# Swapping side chains on a minibinder for a DUF1476 protein

The surface this binder covers is formed mainly by two helical stretches of a DUF1476 domain-containing protein from Aurantimonadaceae. One presents a phenylalanine among glutamates and an arginine. The other offers an asparagine and a leucine just before the chain turns into a loop.

Target sequence: MSLNDRGHDHEGRYAHDEERKFRIEARATKLLGLWAAGKLGKTGTDGEAYAAQLVNLDLGAAGPQDVFARIRADFDAAGVQQSDHQIERHRTECLEEAEKQVAAS

Starting design, a helical minibinder of 92 residues: GPQEIMDVFRGQRKILVGFPKISNPETRKFIEKLLKELNDVQGKTVDKIYEVLDNDDLSSEEKEKKFADLKKDAEGDTDKILRKARRAMRSQ

Computed backbone of the complex, before any changes:
Amino acid sequence: MSLNDRGHDHEGRYAHDEERKFRIEARATKLLGLWAAGKLGKTGTDGEAYAAQLVNLDLGAAGPQDVFARIRADFDAAGVQQSDHQIERHRTECLEEAEKQVAAS
Amino acid sequence: GPQEIMDVFRGQRKILVGFPKISNPETRKFIEKLLKELNDVQGKTVDKIYEVLDNDDLSSEEKEKKFADLKKDAEGDTDKILRKARRAMRSQ
């Protein structure tokens, strides 16, 4: 493979990989937000709005801790009985599912 | 790409959150309003990012040019917000 061919393939792969990571992160947080909204008794448009707020928070954050803290606070305020471990496990499951959904697109 | 655009918002949020203790309640409420405005601009920008990502007619190079334009827009929008915040902090 020539340097030009390698450079071109590498640039295209970087752009594709970056787009894929962005879609996976946003999708995973949407799925987590919908799950949390369900626990909070939010359905339909209200549930989607809650998830959208979490996605926006996550994409503007340096890591997942801000979304976790928001869900933790909302659950505590609403009396939702979900442990920190249960929230973290669900985030992991949402990442796995998001990878599948983005790959299928 | 999209992460560079989100870095603009992350940087602005850090500045707004990192302002020293605000003793004036009116100034605190105004800064909180500006944080809400920042989140709104970010959400609209994310929508535009997805419009670019979902446009299958665009090459990777065309997408990156559009992302560069979105970054410039985000920089302008967030700079306006920051100027308002700094003015409010100076007048408290």
């Amino acid at each position: 493979m020539s340097l030009n061919d390698r450079g071109h393939d590498h640039e295209g792969r970087y752009a594709h990989d970056e787009e894929r990571k962005f879609r996976i992160e946003a999708r995973a947080t949407k799925l987590l937000g919908l799950w949390a909204a369900g626990k909070l008794g939010k359905t339909g448009t209200d549930g989607e709005a809650y998830a959208a707020q979490l996605v926006n928070l996550d994409l503007g954050a340096a890591g997942p801790q801000d979304v976790f803290a928001r869900i933790r606070a909302d659950f505590d305020a609403a009396g939702v009985q979900q442990s920190d471990h249960q929230i973290e496990r669900h985030r992991t499951e949402c990442l796995e599912e998001a990878e599948k959904q983005v790959a299928a697109s | 790409g999209p992460q560079e655009i989100m870095d603009v918002f992350r940087g602005q949020r850090k500045i707004l959150v990192g302002f020293p203790k605000i003793s004036n309640p009116e100034t605190r409420k105004f800064i909180e309003k500006l944080l809400k405005e920042l989140n709104d601009v970010q959400g609209k920008t994310v929508d535009k990012i997805y419009e670019v990502l979902d446009n299958d007619d665009l090459s990777s190079e065309e997408k990156e040019k559009k992302f560069a334009d979105l970054k410039k827009d985000a920089e302008g929008d967030t700079d306006k917000i920051l100027r308002k915040a700094r003015r409010a902090m100076r007048s408290q």

All the structures and outcomes here are computed rather than measured, with each variant judged at its predicted interface. Each round makes one swap in the binder, always on the best design so far. At first that is the starting design, which cannot be placed on the target with confidence.

1. What does Asn39→Tyr do in the binder's second helix? It is predicted to impair binding. A small amide becomes a large aromatic ring, but neither version has a reliable position on the target, so no contact can explain the difference. Asn39 stays.

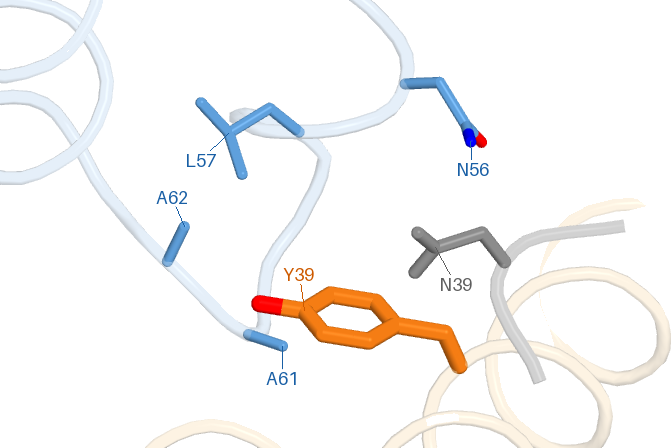
Asn39→Tyr, with the old side chain in gray, the new one in orange, and target residues Asn56, Leu57, Ala61 and Ala62 in blue. The close-ups each come from a single predicted structure, whose polar contacts are dashed; only those that persist from model to model count as bonds in the text.

2. How does Leu53→Ile fare, farther along the same helix? The variant is a poorer predicted binder than the start. Isoleucine is the same size as leucine but branches closer to the backbone, which helices tend to like less. That may matter here, though the placement is uncertain both before and after.

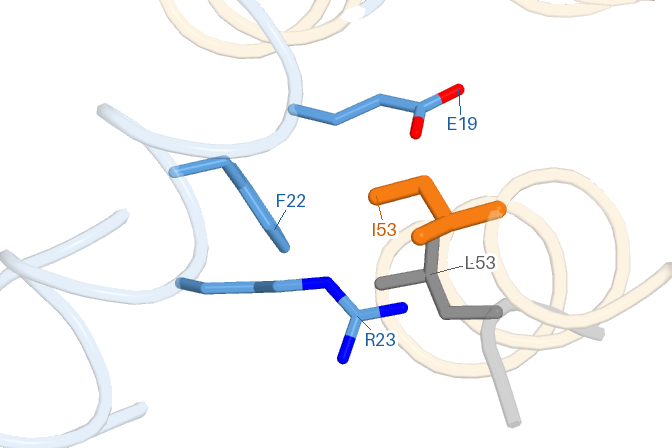
Leu53→Ile, shown with the target's Glu19, Phe22 and Arg23.

3. What about a charge at that position, with Leu53→Glu? This is predicted to be harmful. Again there are no dependable contacts to compare. The position seems to prefer leucine to both its isomer and an acid, and Leu53 is kept.

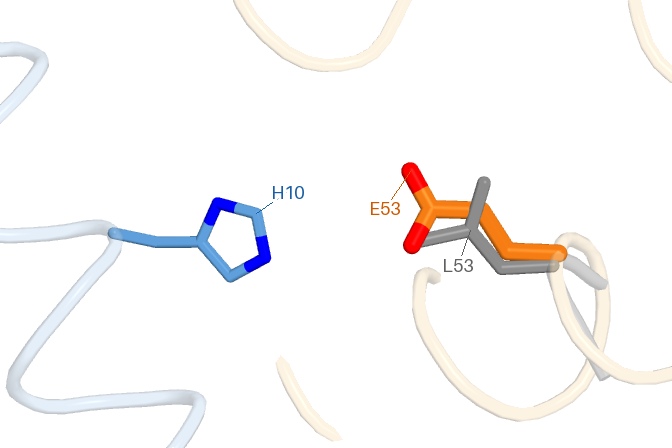
Leu53→Glu and the target's His10, with the old binder laid onto the new pose.

4. Does Gln42→Thr, also in the second helix, make a difference? It gives a poorer predicted binder. Threonine can still form hydrogen bonds, but it has less reach than glutamine and is less at home in a helix. With neither complex well defined, the cause stays open, and the swap is dropped.

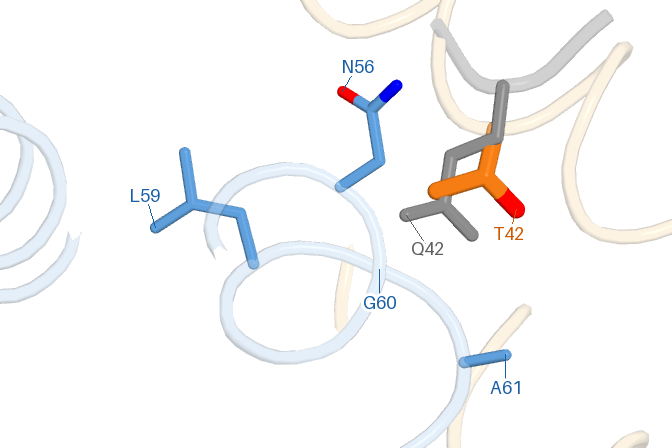
Gln42→Thr, with target residues Asn56, Leu59, Gly60 and Ala61.

5. What happens when Arg10→Glu reverses a charge in the binder's first helix? The swap is predicted to impair binding. A long, positive hydrogen-bond donor gives way to a shorter, negative acceptor, but neither model is certain enough to show what either touches. The starting design remains the best design so far.

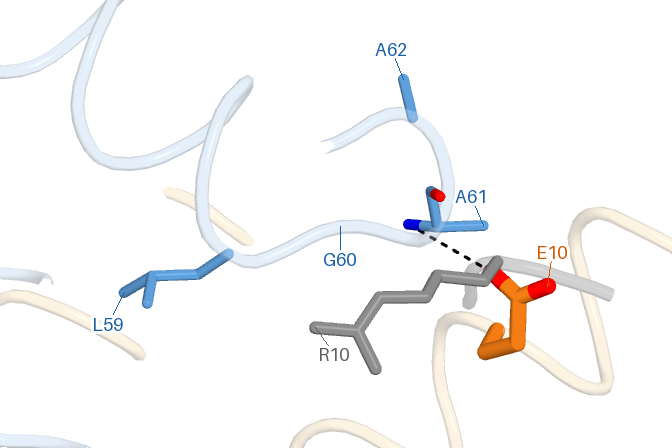
Arg10→Glu, with the target's Leu59, Gly60, Ala61 and Ala62.

6. What comes of Glu64→Gln, which removes a charge from the third helix? It is predicted to improve binding, and the binder now takes up a well-defined position. Gln64 rests against the target's Ala15 and forms a hydrogen bond with its Glu19. Glutamine has nearly the shape of glutamate, but its amide can donate a hydrogen bond to an acid that glutamate would repel. That is a plausible reason for the gain, although the old contacts are unknown. Gln64 is carried forward.

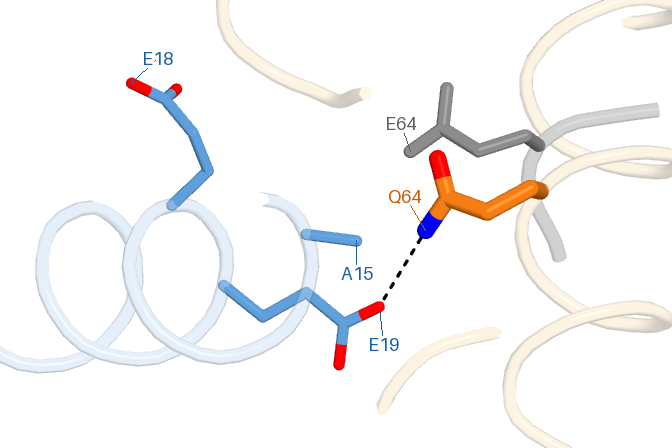
Glu64→Gln, shown with target residues Ala15, Glu18 and Glu19.

7. How does the design respond to Asp54→Met in the second helix? It becomes a far poorer predicted binder. Asp54 makes a salt bridge with the target's Arg23, while the methionine variant has no convincing placement. An uncharged side chain cannot maintain that pairing, which probably accounts for the loss.

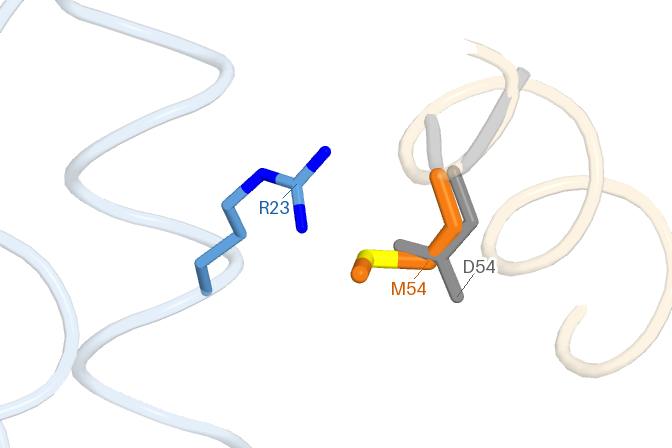
Asp54→Met and the target's Arg23, with the variant laid onto the earlier design's pose.

8. What is the effect of Phe67→Lys in the third helix? It is predicted to be very harmful. Phe67 lies against the target's Glu19, so a lysine might seem a natural partner, yet the complex becomes uncertain. Perhaps the broad ring supplies packing, against the target or within the binder, that a flexible charged chain cannot replace. Phe67 stays.

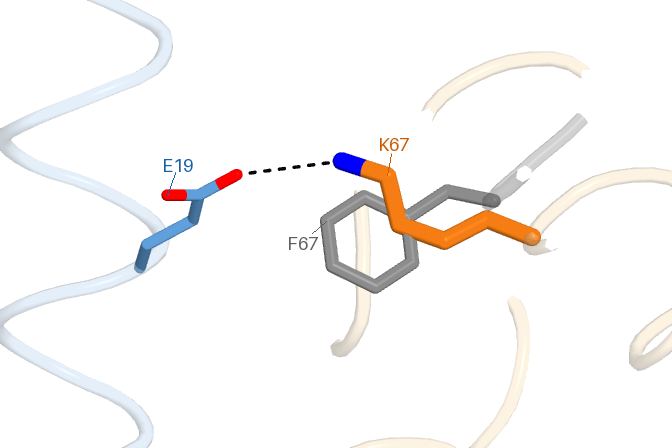
Phe67→Lys, with the target's Glu19.

9. Where does Ser60→Asp, earlier in the third helix, leave the design? The swap is predicted to be harmless, with binding about unchanged. Ser60 only grazes the target's Ala15, whereas Asp60 sits against the target's His16 and hydrogen-bonds to it. The binder's Lys63 also gains a salt bridge with the target's Glu19. These contacts bring no clear advantage, possibly because polar groups must give up water to make them, and Ser60 is kept.

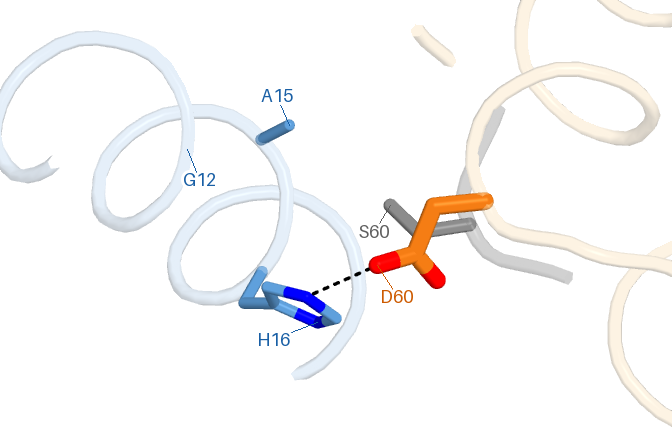
Ser60→Asp, with target residues Gly12, Ala15 and His16.

10. What does Asp54→Pro do to the second helix's contact with the target? It is predicted to impair binding severely. Proline cannot form the salt bridge to the target's Arg23, and the binder loses its defined position. Proline may also distort the helix, but since helix-friendly methionine fares badly too, the missing charge is the simpler shared explanation. Asp54 remains.

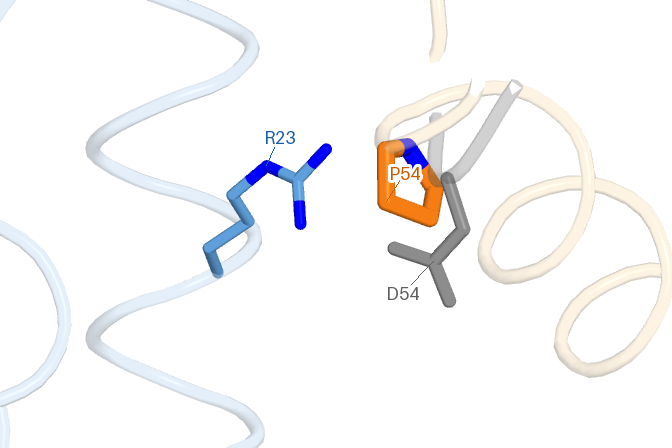
Asp54→Pro, with the variant overlaid on the earlier design's pose and the target's Arg23 drawn.

11. What if Ile49→Ala trims a nonpolar side chain in the second helix? The result is a much poorer predicted binder. Ile49 presses against the target's Phe22, and with alanine no trustworthy complex emerges. A lone methyl group probably falls short of the ring, so the design keeps Ile49.

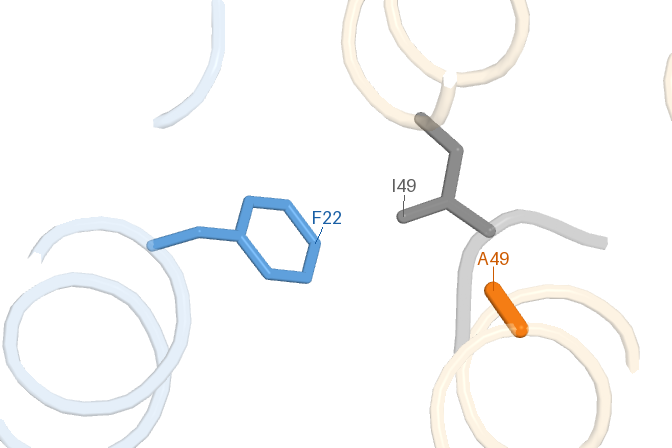
Ile49→Ala, shown with the target's Phe22.

12. How does Asn39→Tyr behave now that the binder carries Gln64? It is predicted to be strongly harmful. Asn39 makes only glancing contact with the target's Asn56, yet tyrosine leaves the whole placement in doubt and is not kept. The ring may be too bulky for this spot, so a light contact need not mean there is room to spare.

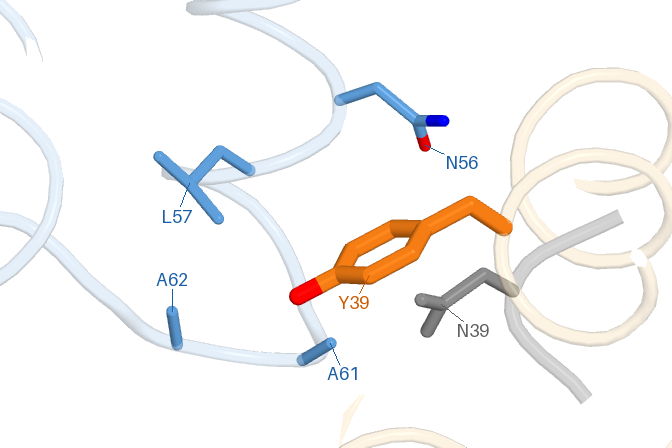
Asn39→Tyr, with the target's Asn56, Leu57, Ala61 and Ala62.

13. What follows from Tyr50→Val in the second helix? The variant is a far better predicted binder. Tyr50 packs against the target's Phe22 and Ala26, which the smaller valine merely brushes. Elsewhere, the backbone of the binder's Leu53 loses a hydrogen bond to the target's Arg23, and the binder's Lys63 no longer sits close to that arginine's like charge. Removing the ring may let the helices settle more comfortably, with less repulsion, and so outweigh the lost contact. Val50 joins Gln64 in the best design so far.

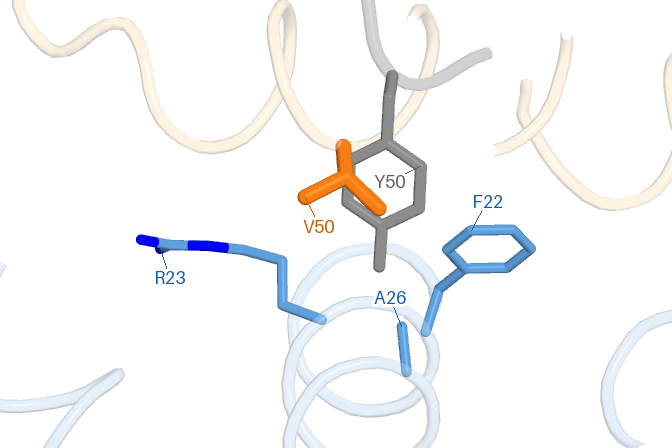
Tyr50→Val, with target residues Phe22, Arg23 and Ala26.

14. How does Arg10→Met play out in the first helix? It is predicted to impair binding. Arg10 hydrogen-bonds to the target's backbone at Leu59 and Gly60 and lies against its Gly60 and Ala61. Methionine retains only the contact with Ala61. The end of a helix exposes carbonyl oxygens that welcome a positive donor, which could explain why neither methionine nor the earlier glutamate matches arginine. Arg10 stays.

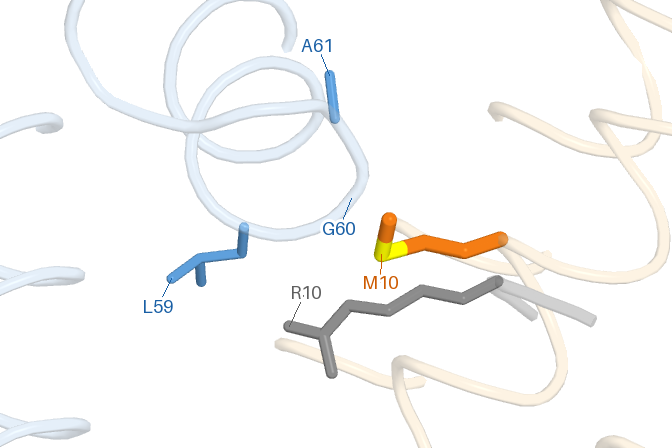
Arg10→Met, shown with the target's Leu59, Gly60 and Ala61.

15. What happens when Ile49→Phe puts an aromatic ring in the second helix? The swap is predicted to be very harmful. Isoleucine's packing against the target's Phe22 gives way to a complex that cannot be modelled reliably. With alanine and phenylalanine both faring badly, this position appears to need a particular size and shape as well as nonpolar character, and Ile49 is retained.

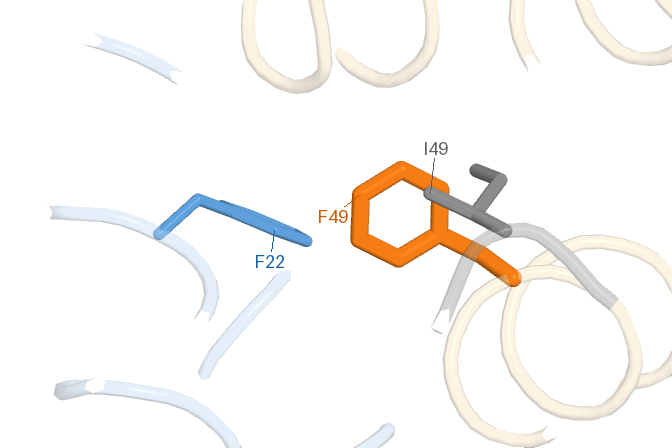
Ile49→Phe, with target residue Phe22.

16. Does Pro2→Lys matter, so near the beginning of the binder? Yes, it makes for a far poorer predicted binder. Pro2 sits against the target's Phe22, and the lysine variant finds no clear position. Proline is well tolerated at the start of a helix, and its compact ring probably suits an aromatic face better than a mobile, charged chain does. Pro2 is kept.

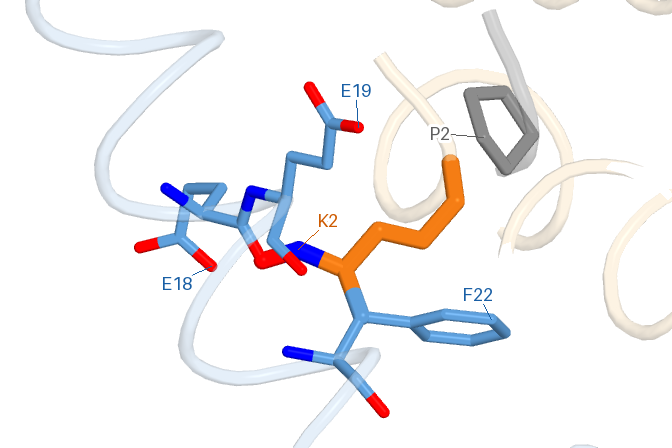
Pro2→Lys, with the target's Glu18, Glu19 and Phe22.

17. What does a positive charge do in the second helix, with Leu53→Arg? It is predicted to impair binding sharply. Leu53 nestles among the target's Glu19, Phe22 and Arg23, and without it the placement becomes unreliable. Arginine could in principle pair with Glu19, but it would also bring a like charge toward Arg23. Taken with the isoleucine and glutamate variants, this suggests that leucine's shape and lack of charge both count. Leu53 stays.

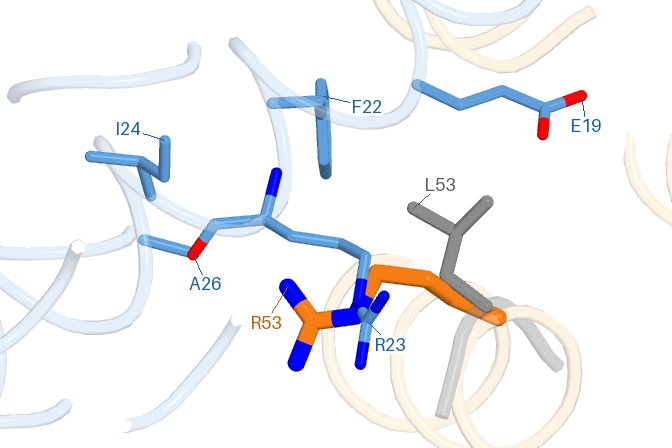
Leu53→Arg, with the variant laid onto the earlier design's pose beside target residues Glu19, Phe22, Arg23, Ile24 and Ala26.

18. What if Gly43→Asn adds a side chain to the second helix? This is predicted to be highly harmful. The backbone of Gly43 hydrogen-bonds to the target's Asn56, while the asparagine variant has no dependable arrangement on the target. Glycine usually costs a helix some stability, but here it may allow an approach that a side chain would block. The swap is set aside.

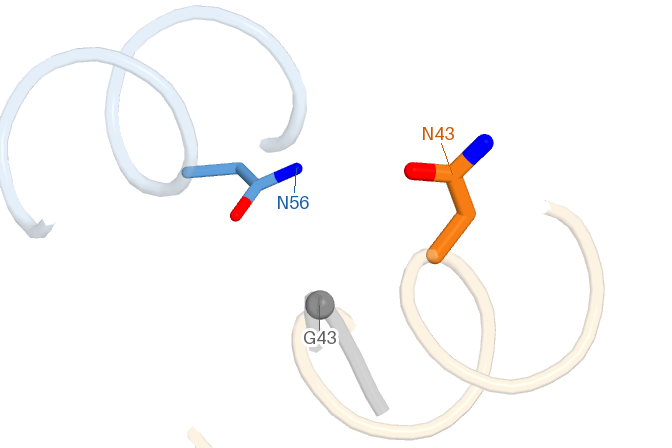
Gly43→Asn, shown with the target's Asn56.

19. How does Val46→Ile fare, a turn farther along that helix? It is predicted to be helpful. Val46 touches the target's Leu59, and isoleucine, larger by one carbon, keeps that contact while also reaching the target's Asn56. The binder's Met6 loses its own contact with Leu59, but the fuller packing at position 46 seems to more than compensate. Ile46 is kept.

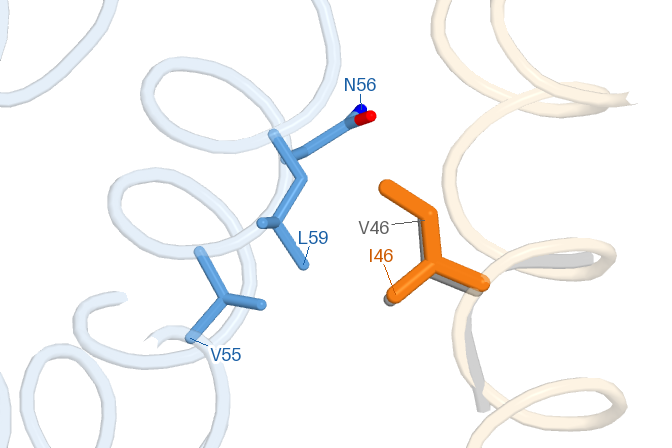
Val46→Ile, with target residues Val55, Asn56 and Leu59.

The best design overall combines Val46→Ile, Tyr50→Val and Glu64→Gln. It is a far better predicted binder than the start, and its interface is modelled with confidence.

Final sequence: GPQEIMDVFRGQRKILVGFPKISNPETRKFIEKLLKELNDVQGKTIDKIVEVLDNDDLSSEEKQKKFADLKKDAEGDTDKILRKARRAMRSQ

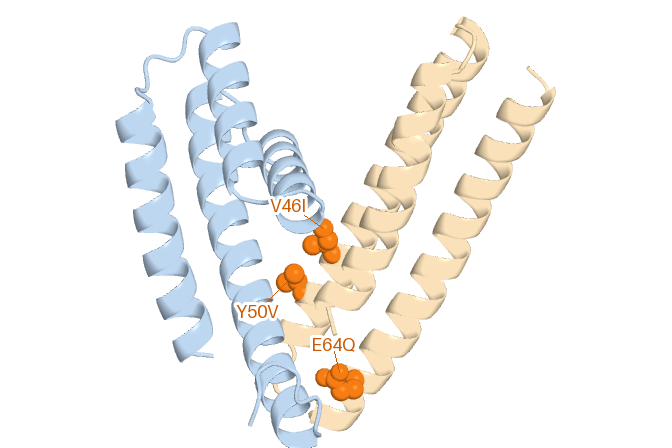
The whole final complex, with the target in pale blue, the binder in pale orange and the side chains that differ from the start as orange spheres.

Around the target's Phe22, the predictions favor nonpolar side chains of modest size. The binder's Pro2, Met6, Ile49 and Leu53 all meet this residue, and position 50 does much better with valine than with tyrosine. Among the target's neighboring charges, Arg23 appears to want an acid at binder position 54. The target's Glu19 is served by a neutral hydrogen-bond donor at position 64, a salt bridge from Lys63 and the ring of Phe67.

On the other helical stretch, the predictions favor isoleucine at binder position 46, spanning the target's Asn56 and Leu59. The binder's Gln42 and the backbones of its Asn39 and Gly43 hydrogen-bond to Asn56, while its Arg10 supplies a long donor for the target's backbone at Leu59.

In the binder, the predictions argue against added bulk at positions 39 and 43, a much smaller or larger residue at 49, charges in place of Pro2, Leu53 or Phe67, an acid at 64, and giving up Arg10 or Asp54. As modelled, this target wants closely sized nonpolar side chains over its phenylalanine and leucine, with complementary polar partners around them.